Mutations in a minibinder against an alphaproteobacterial lysozyme

Target, a lysozyme from Alphaproteobacteria: MKMSTEGLIALIGHEAIVLSRYRDTRGVWTIGVGHTKEAGGLDPESFADRLSLPEAVELLRTDIARYESEVRDAVSVPLQQHEFDALVSFHYNTGAIARATLTETLNAGNRVLAGEQFLNWLKPPAIRRRREAEHALFLTGAYPAPLATLYPADGEGRVLWAEGIQVDTRAILSMAANGGAAA

Starting minibinder, 94 residues: MTEEEVRRRANDLYERQWRKADEILDKIQEDETNVDHDAFDEAEREFERELTRELKEFLSSLPGAEVREEDADGDKKVIVQVPGYPELTRTIRR

Structure prediction before any mutation:
């Protein structure tokens, strides 16, 4: 089972898009849609160039494959697509699918309580809207609007968080699919 | 002050308040089994209030700045206009 196009749209909307390398608040070099050296492949610290939007999406597709596999391994009950998408989004942010109480609850067959337990994951600041969206997606299949925010960085590794521009995530995914076909 | 310098200063305010809130949230919760939802809600509201206050104070200090507040369906909307800069709008959840 793989994340759907709608799930990928939701994930990109939750993560933000930054096309130049930057340091997160813990000093970790990051680029694209949450990509770090720990994920493998491109090392953001040594990548002084700017990613294109299709490149950022392709990097994300590569990075999420591990998280998809880890969700499949941790969950022993059948999943609907929107449930799987919510779990991958949660796991991409927290890394916690194997140890989270919601996973145990889900495997015991209590989907409603598992869905509510998303709301116990409230760090870091401003994450609550994401948890609420993931909770709603898991329980009801309600995907968020297909919008993401593109943020500039200042060439010294700092993101200009006040200068985000909303972009159409479906258009971005179309660009990535066409660029991939042309390669 | 240039538009670029205003933006950088606003981001410095954001990053400082974010790190302060992050430390507070870490002290509230060690794992998901001991969640104090009321404490988390208050910490998030305080982050939004303090960030909005600092941004409003800074932007209001710029020449020609105009500040107003509106009710927005139970939330509070703060609007700052500075000639030559994009309008700043922030909504504070209640």
């Amino acid at each position: 089972m793989k994340m759907s196009t709608e799930g990928l749209i939701a994930l990109i909307g939750h993560e933000a898009i930054v096309l130049s390398r930057y340091r997160d608040t813990r000093g970790v070099w990051t680029i694209g849609v949450g990509h770090t050296k720990e994920a493998g492949g491109l090392d953001p610290e040594s990548f002084a160039d700017r990613l294109s939007l299709p490149e950022a999406v392709e990097l994300l597709r590569t990075d999420i494959a591990r998280y998809e596999s880890e969700v499949r391994d941790a969950v022993s009950v059948p999943l609907q697509q929107h449930e799987f998408d919510a779990l991958v989004s949660f796991h991409y942010n927290t890394g916690a699918i194997a140890r989270a109480t919601l996973t145990e609850t889900l495997n015991a067959g209590n989907r409603v309580l598992a869905g509510e337990q998303f709301l116990n994951w409230l760090k870091p600041p401003a994450i609550r809207r994401r948890r609420e969206a993931e909770h709603a997606l898991f329980l009801t299949g309600a995907y968020p609007a297909p919008l993401a925010t593109l943020y500039p960085a200042d060439g010294e590794g700092r993101v200009l968080w006040a200068e985000g521009i909303q972009v159409d995530t479906r258009a971005i995914l179309s660009m990535a699919a066409n660029g991939g076909a042309a390669a | 002050m240039t538009e670029e310098e205003v933006r950088r200063r606003a981001n410095d305010l954001y990053e400082r308040q974010w790190r302060k809130a992050d430390e507070i949230l870490d002290k509230i919760q060690e794992d998901e089994t001991n969640v104090d939802h009321d404490a988390f809600d208050e910490a998030e509201r305080e982050f939004e209030r303090e960030l909005t206050r600092e941004l409003k104070e800074f932007l209001s200090s710029l020449p020609g700045a105009e500040v107003r507040e509106e009710d927005a369906d139970g939330d509070k909307k703060v609007i700052v206009q500075v000639p030559g800069y994009p309008e700043l709008t922030r909504t504070i959840r209640r």

The site centred on the target's Leu119 to Arg128 stretch, whose loop presented Leu122, Lys123, Pro124 and Pro125, and extended to target Thr101 and a second loop from Arg158 to Glu163. The binder met it with two helices and their connecting loop. All structures and effects on binding here were computed, not measured. Each step mutated the best design so far, called the parent.

1. Relative to the parent, Trp18Ser with Glu32Asp was predicted to strongly disfavor complex formation. Trp18, in helix 1, had lain against target Thr25, Pro124 and Pro125, while Glu32, in the loop, had hydrogen-bonded to target Thr101. The variant could not be placed reliably. Serine probably gave up the ring packing and aspartate may have fallen short, but the effects were not separated.

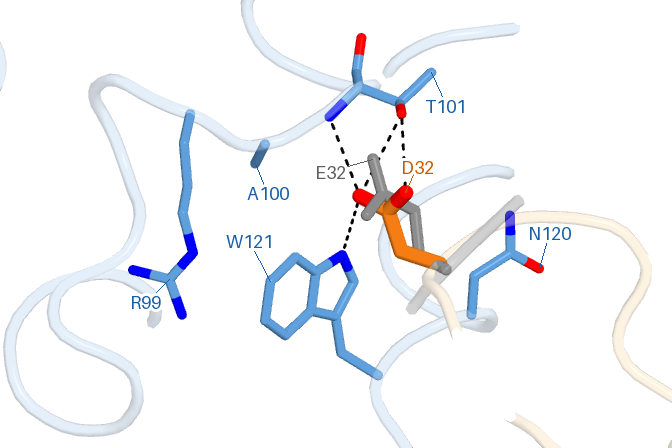
Glu32Asp, with the old side chain gray, the new one orange, and target residues including Thr101, Asn120 and Trp121 blue. These views use one predicted model apiece and draw its polar contacts as dashes; the text counts only contacts that most of the models share.

2. Glu30Thr with Val35Gln had a very unfavorable computed effect on binding. Both sat in the binder's loop, where Glu30 had only grazed target Lys123 and Val35 had rested on target Asn120. No dependable complex emerged; a long, polar glutamine may have been a poor substitute for compact valine.

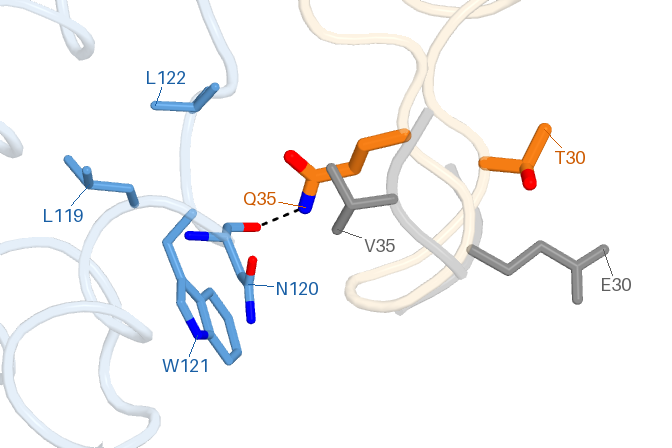
Val35Gln and Glu30Thr, with target Leu119 to Leu122.

3. Glu32Lys, His37Met and Glu44Lys were predicted to make a far poorer binder than the parent. Glu32 had hydrogen-bonded to target Thr101 and, from helix 2, His37 to target Asn120 and Glu44 to the backbone of target Ala126. The new arrangement was uncertain, but lysine cannot accept hydrogen bonds as a carboxylate does, and methionine lacks histidine's polar ring.

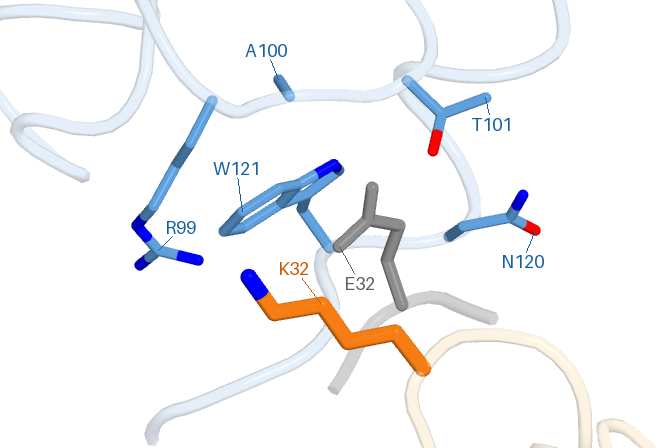
Glu32Lys, overlaid on the parent's pose, near target Thr101, Asn120 and Trp121.

4. For Glu15Gln with Val35Gln, the computed verdict was highly detrimental. Glu15, in helix 1, had formed a salt bridge with target Arg158, which a neutral amide could not preserve, and Val35 had touched target Asn120. Neither variant carrying Val35Gln docked convincingly, which cast suspicion on that mutation without isolating it.

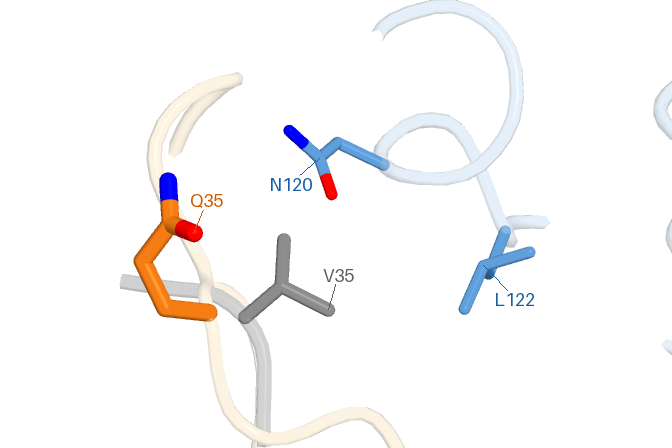
Val35Gln, overlaid on the parent's pose, beside target Asn120 and Leu122.

5. After Asn11Asp and Leu25Phe, predicted affinity was much lower. In helix 1, Asn11 had hydrogen-bonded to the backbone of target Val159 and Trp161, and Leu25 had fitted against target Lys123 and Pro125. With no trustworthy model, either the lost amide donor or the bulkier ring remained a plausible cause.

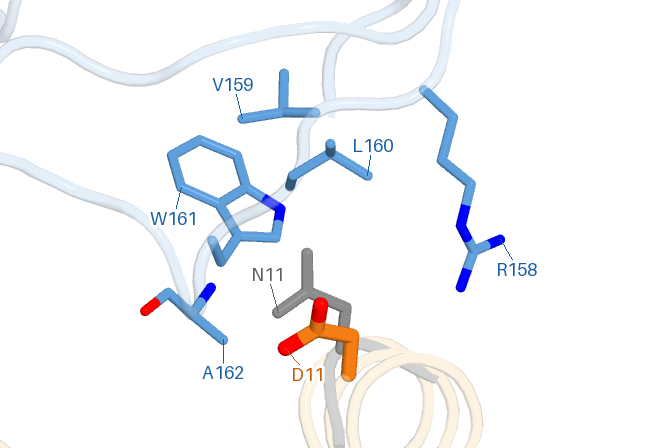
Asn11Asp beside the target loop from Arg158 to Ala162.

6. Arg7Gly with Ala21Phe seemed, in the model, to weigh heavily against complex formation. Arg7 had paired with target Glu163, and Ala21 had sat against target Pro125. The binding mode became unclear. Glycine removed the charge and may have loosened helix 1, while phenylalanine may have crowded a space suited to a methyl group.

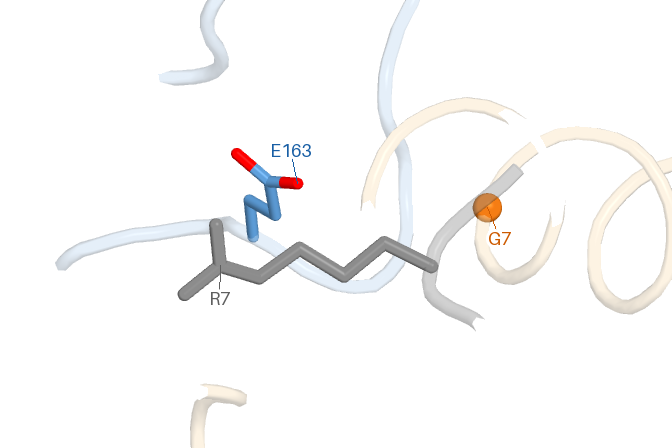
Arg7Gly with target Glu163.

7. The predicted effect of Asp12Ala with Phe40Tyr was unfavorable, though less severe than the earlier losses. Asp12, in helix 1, had made a salt bridge with target Arg158, and Phe40, in helix 2, had covered target Leu122 and Lys123. The placement was again doubtful, so the cost could have come from the missing charge or the added hydroxyl.

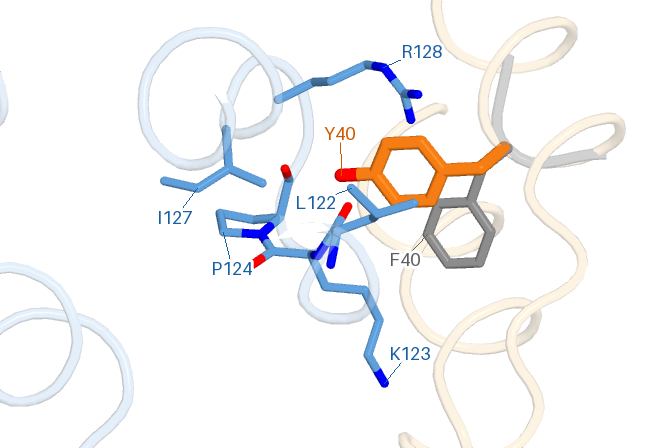
Phe40Tyr, superposed on the parent's pose, among target Leu122, Lys123, Pro124, Ile127 and Arg128.

8. Trp18Ala, Asp22Phe and Glu44Tyr were expected to leave a much poorer binder. All three original residues had touched target Pro125, the first two from helix 1 and the last from helix 2. No clear pose survived. Removing the indole while adding rings nearby probably spoiled the fit around the proline, along with the hydrogen bond to target Ala126.

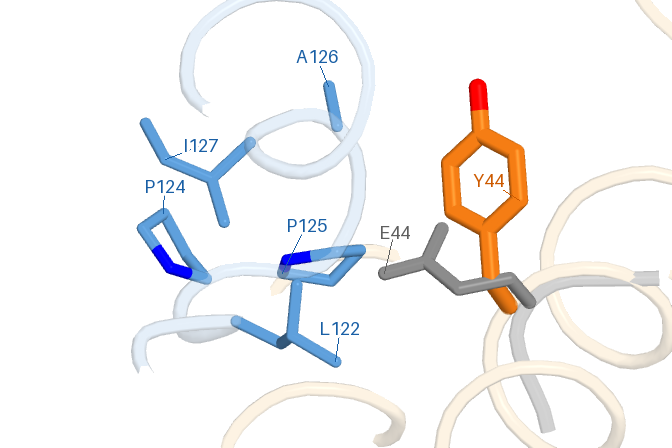
Glu44Tyr near target Pro124, Pro125, Ala126 and Ile127.

9. For Ile28Leu with Phe47Tyr, the computed verdict was beneficial, and this variant became the parent. Neither position had held a steady target contact, and Leu28, in helix 1, still had none, but Tyr47 reached target Pro125 from helix 2. Binder Tyr14 also gained target Ala162, and binder Glu32 traded packing on target Asn120 for Thr101. Aromatic rings suit proline, making Tyr47 an attractive explanation, although Leu28 may have contributed.

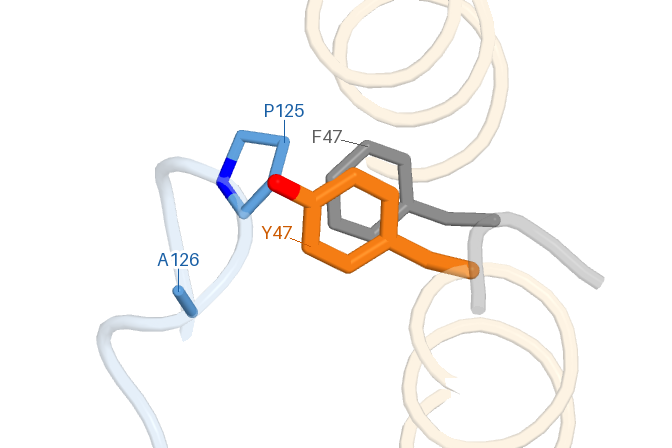
Phe47Tyr beside target Pro125 and Ala126.

10. After Asp12Glu and Trp18Ala, modelled affinity fell sharply. Position 12 kept the charge that had paired with target Arg158, whereas position 18 lost the ring that had spanned target Thr25, Pro124 and Pro125. The tryptophan seemed the likelier cause, but without a reliable structure the longer acid could not be excluded.

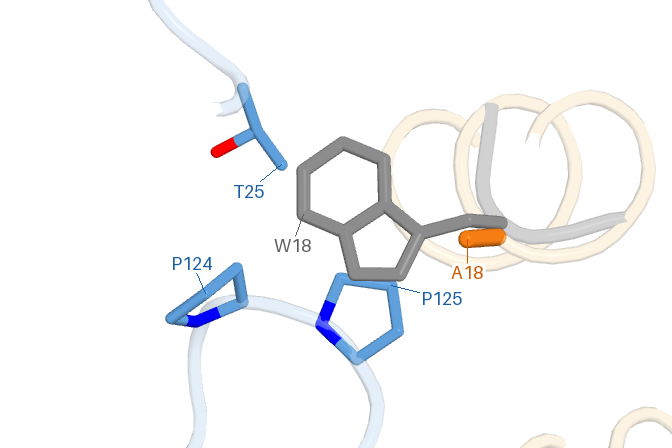
Trp18Ala, laid onto the parent's pose, with target Thr25, Pro124 and Pro125.

11. Relative to the parent, Gln29Lys with His37Pro was predicted to greatly disfavor the complex. Gln29, in the loop, had hydrogen-bonded to the backbone of target Asn120 and, through its own backbone, to target Lys123. His37 had engaged target Leu119 and Asn120. The variant found no definite position; proline may have distorted helix 2, and lysine may have been unwelcome near the target's Lys123.

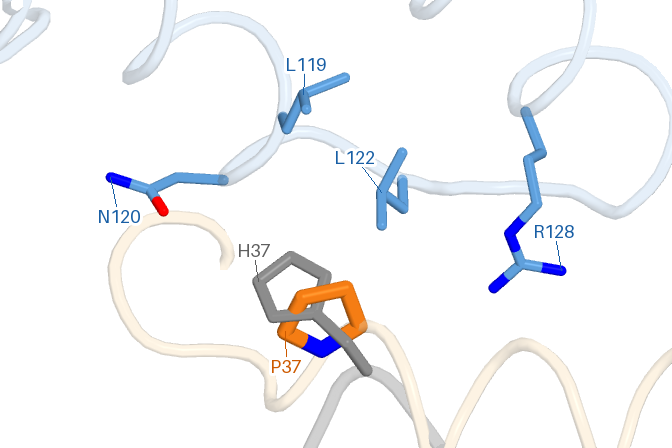
His37Pro with target Leu119, Asn120, Leu122 and Arg128.

12. Phe40Trp with Tyr47Glu had a strongly unfavorable predicted effect on binding. These helix 2 rings had lain along the target loop, Phe40 against its Leu122 and Lys123, and Tyr47 against its Pro125. The new contacts were unresolved, but tryptophan may have been too large, and glutamate offered the proline no aromatic face.

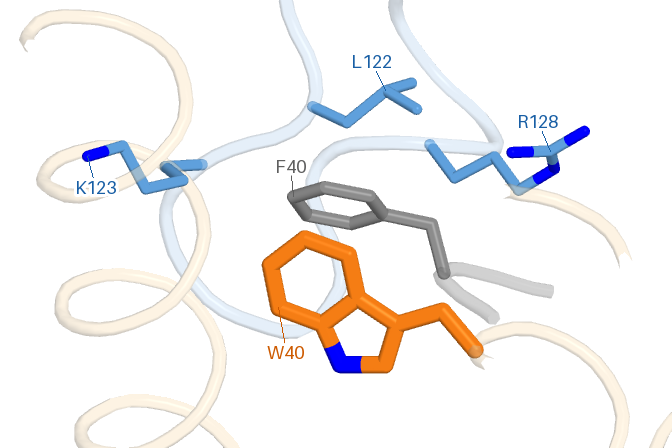
Phe40Trp, overlaid on the parent's pose, beside target Leu122, Lys123 and Arg128.

13. Asn11Leu, Tyr14Trp and Glu15Trp were predicted to give a far weaker binder. All faced the target's second loop, where Asn11 had bonded to the backbone of its Trp161, Tyr14 had leaned on its Trp161 and Ala162, and Glu15 had paired with its Arg158. No credible docking resulted, suggesting that hydrophobic bulk did not replace these polar interactions.

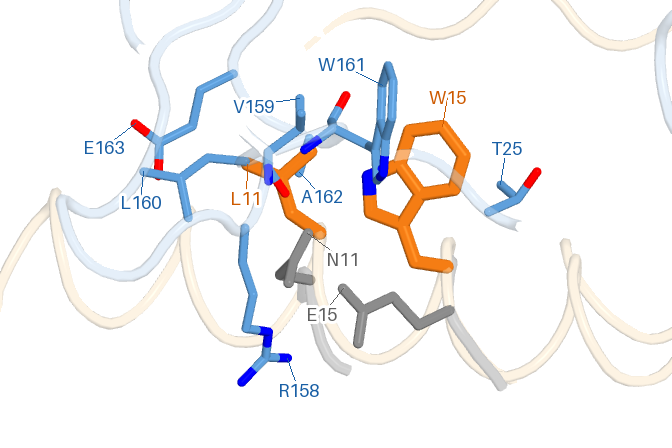
Asn11Leu and Glu15Trp, superposed on the parent's pose, with target Thr25 and Arg158 to Glu163.

14. The computed verdict on Arg7Asn, Trp18Pro and Asp22Met was severely detrimental. Arg7 had supplied the salt bridge to target Glu163, and Trp18 and Asp22 had both met target Pro125. The pose was uncertain, and a mid-helix proline probably disturbed helix 1 besides removing the indole. Every replacement of Trp18 fared badly, though always alongside other mutations.

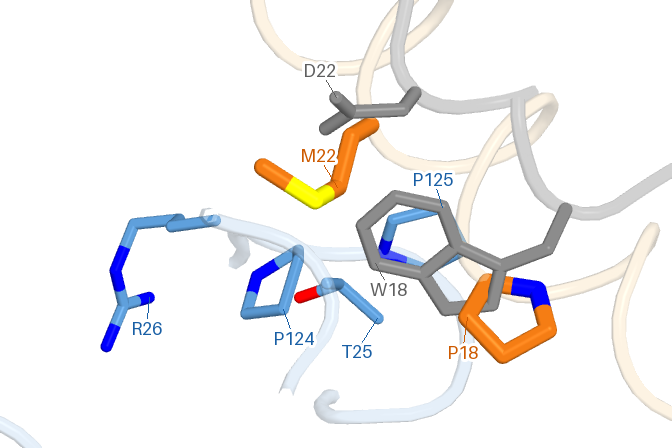
Trp18Pro and Asp22Met, laid onto the parent's pose, with target Thr25, Arg26, Pro124 and Pro125.

15. After Ala10Val and Asn11Gln, predicted affinity was higher, and both helix 1 mutations were carried forward. Val10, like the alanine, only brushed target Ala162. Gln11 kept the hydrogen bond to the backbone of target Trp161, added one to that of Val159, and lay against target Arg158 in place of Leu160. Binder Gln29 lost its bond to target Asn120. A longer amide may have reached the loop more comfortably, but valine's share was unknown.

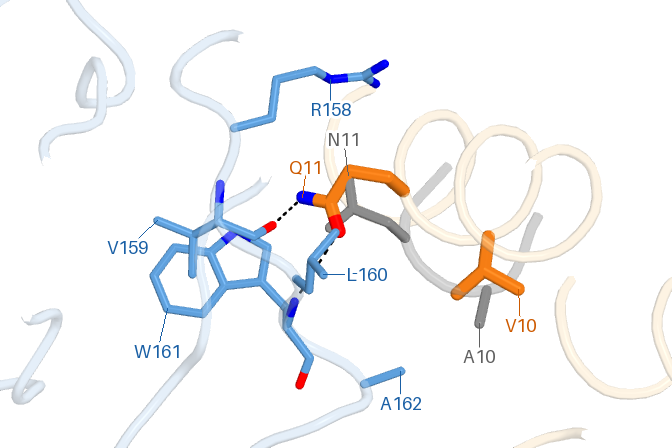
Asn11Gln and Ala10Val beside target Arg158 to Ala162.

16. Lys27Glu, Tyr85Phe and Ile92Val seemed, in the model, to favor complex formation, and all passed into the parent. Position 27, in helix 1, and position 92, in a strand, made no lasting target contact before or after, so contacts did not explain any part they played. Phe85, in a loop, settled against target Ala162, where tyrosine had made no steady contact. Losing the hydroxyl may have suited that small nonpolar patch.

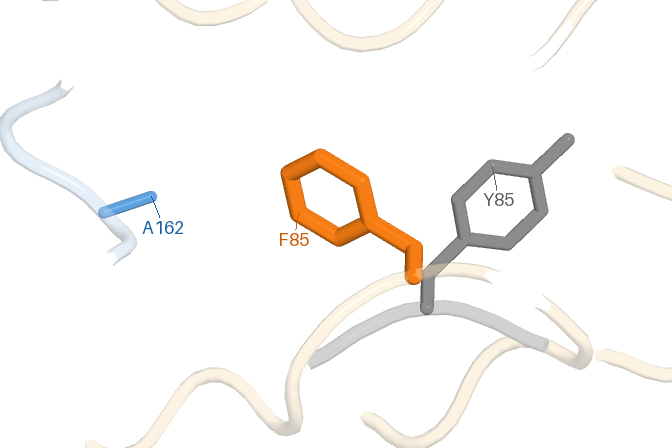
Tyr85Phe with target Ala162.

17. The computed effect of Arg8Glu with Glu44Ser was very unfavorable for binding. In this parent, Arg8 of helix 1 only skimmed target Arg158, whereas Glu44 touched target Pro125 and bonded to the backbone of target Ala126. The variant had no well-defined pose. Serine was probably too short for that bond, although the charge reversal could also have mattered.

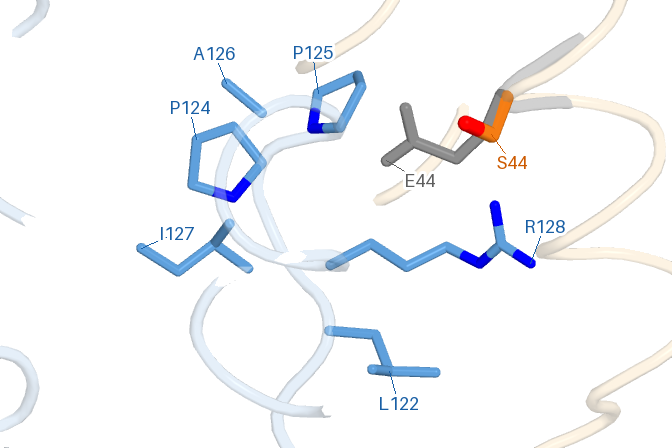
Glu44Ser near target Leu122 and Pro124 to Arg128.

18. Phe40Leu with Asp41Lys was predicted to leave a much poorer binder than the parent. In helix 2, Leu40 kept target Leu122 but lost Lys123, as did binder Leu25. Lys41 lay against target Arg128, which Asp41 had scarcely reached in the parent. Binder Glu44 gained a salt bridge to that arginine, and binder Glu32 a hydrogen bond to target Trp121. The lost packing and adjacent positive charges presumably outweighed these gains.

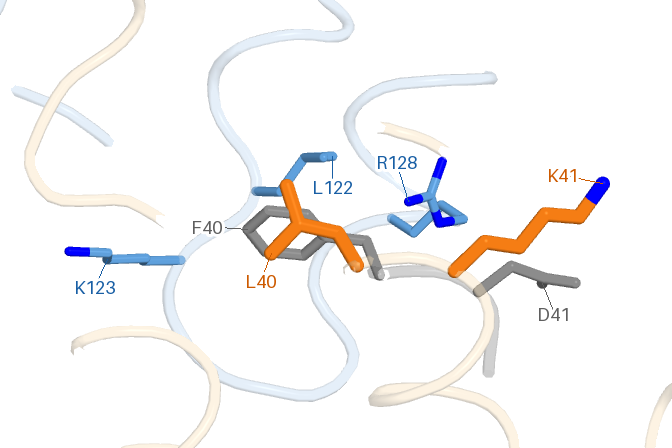
Phe40Leu and Asp41Lys with target Leu122, Lys123 and Arg128.

The best design came from step 16 and carried Ala10Val, Asn11Gln, Lys27Glu, Ile28Leu, Phe47Tyr, Tyr85Phe and Ile92Val. It was predicted to bind far better than the start, with a confidently modelled interface.

Final sequence: MTEEEVRRRVQDLYERQWRKADEILDELQEDETNVDHDAFDEAEREYERELTRELKEFLSSLPGAEVREEDADGDKKVIVQVPGFPELTRTVRR

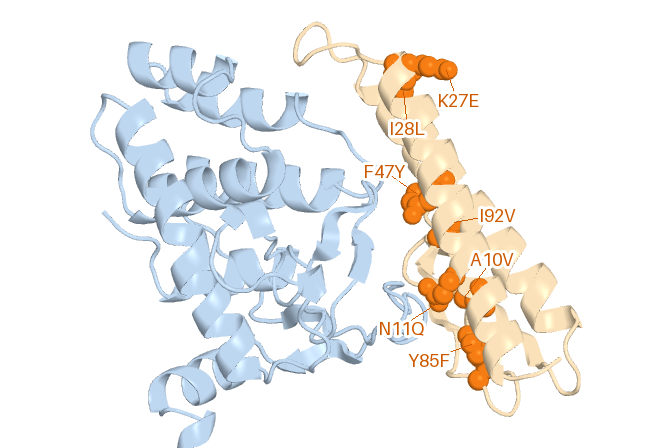
The final complex, with the target pale blue, the binder pale orange, and side chains that differ from the start as orange spheres.

The predictions favored a binder that closely surrounded target Pro125, with aromatic Trp18 and Tyr47, small Ala21, and Asp22 and Leu25 alongside. Binder Phe40 covered target Leu122 and Lys123, and binder Asp26 paired with that lysine. Glutamates at binder positions 32 and 44 supplied hydrogen bonds to target Thr101 and the Ala126 backbone.

At the target's second loop, the predictions favored complementary charges, with binder Arg7 opposite target Glu163, and binder Asp12 and Glu15 opposite target Arg158. Rings at binder positions 14 and 85 covered target Ala162. Position 11 appeared to need an amide, whose bond to the target's Trp161 backbone persisted while the one to Val159 came and went.

Because mutations always came in groups, the warnings remained inferences. The predictions argued against removing Trp18, exchanging Phe40 even for tyrosine, tryptophan or leucine, shortening or reversing the charge of Glu32 or Glu44, enlarging Ala21, Leu25 or Val35, giving up the salt bridges to the second loop, and putting proline or glycine into the contact helices.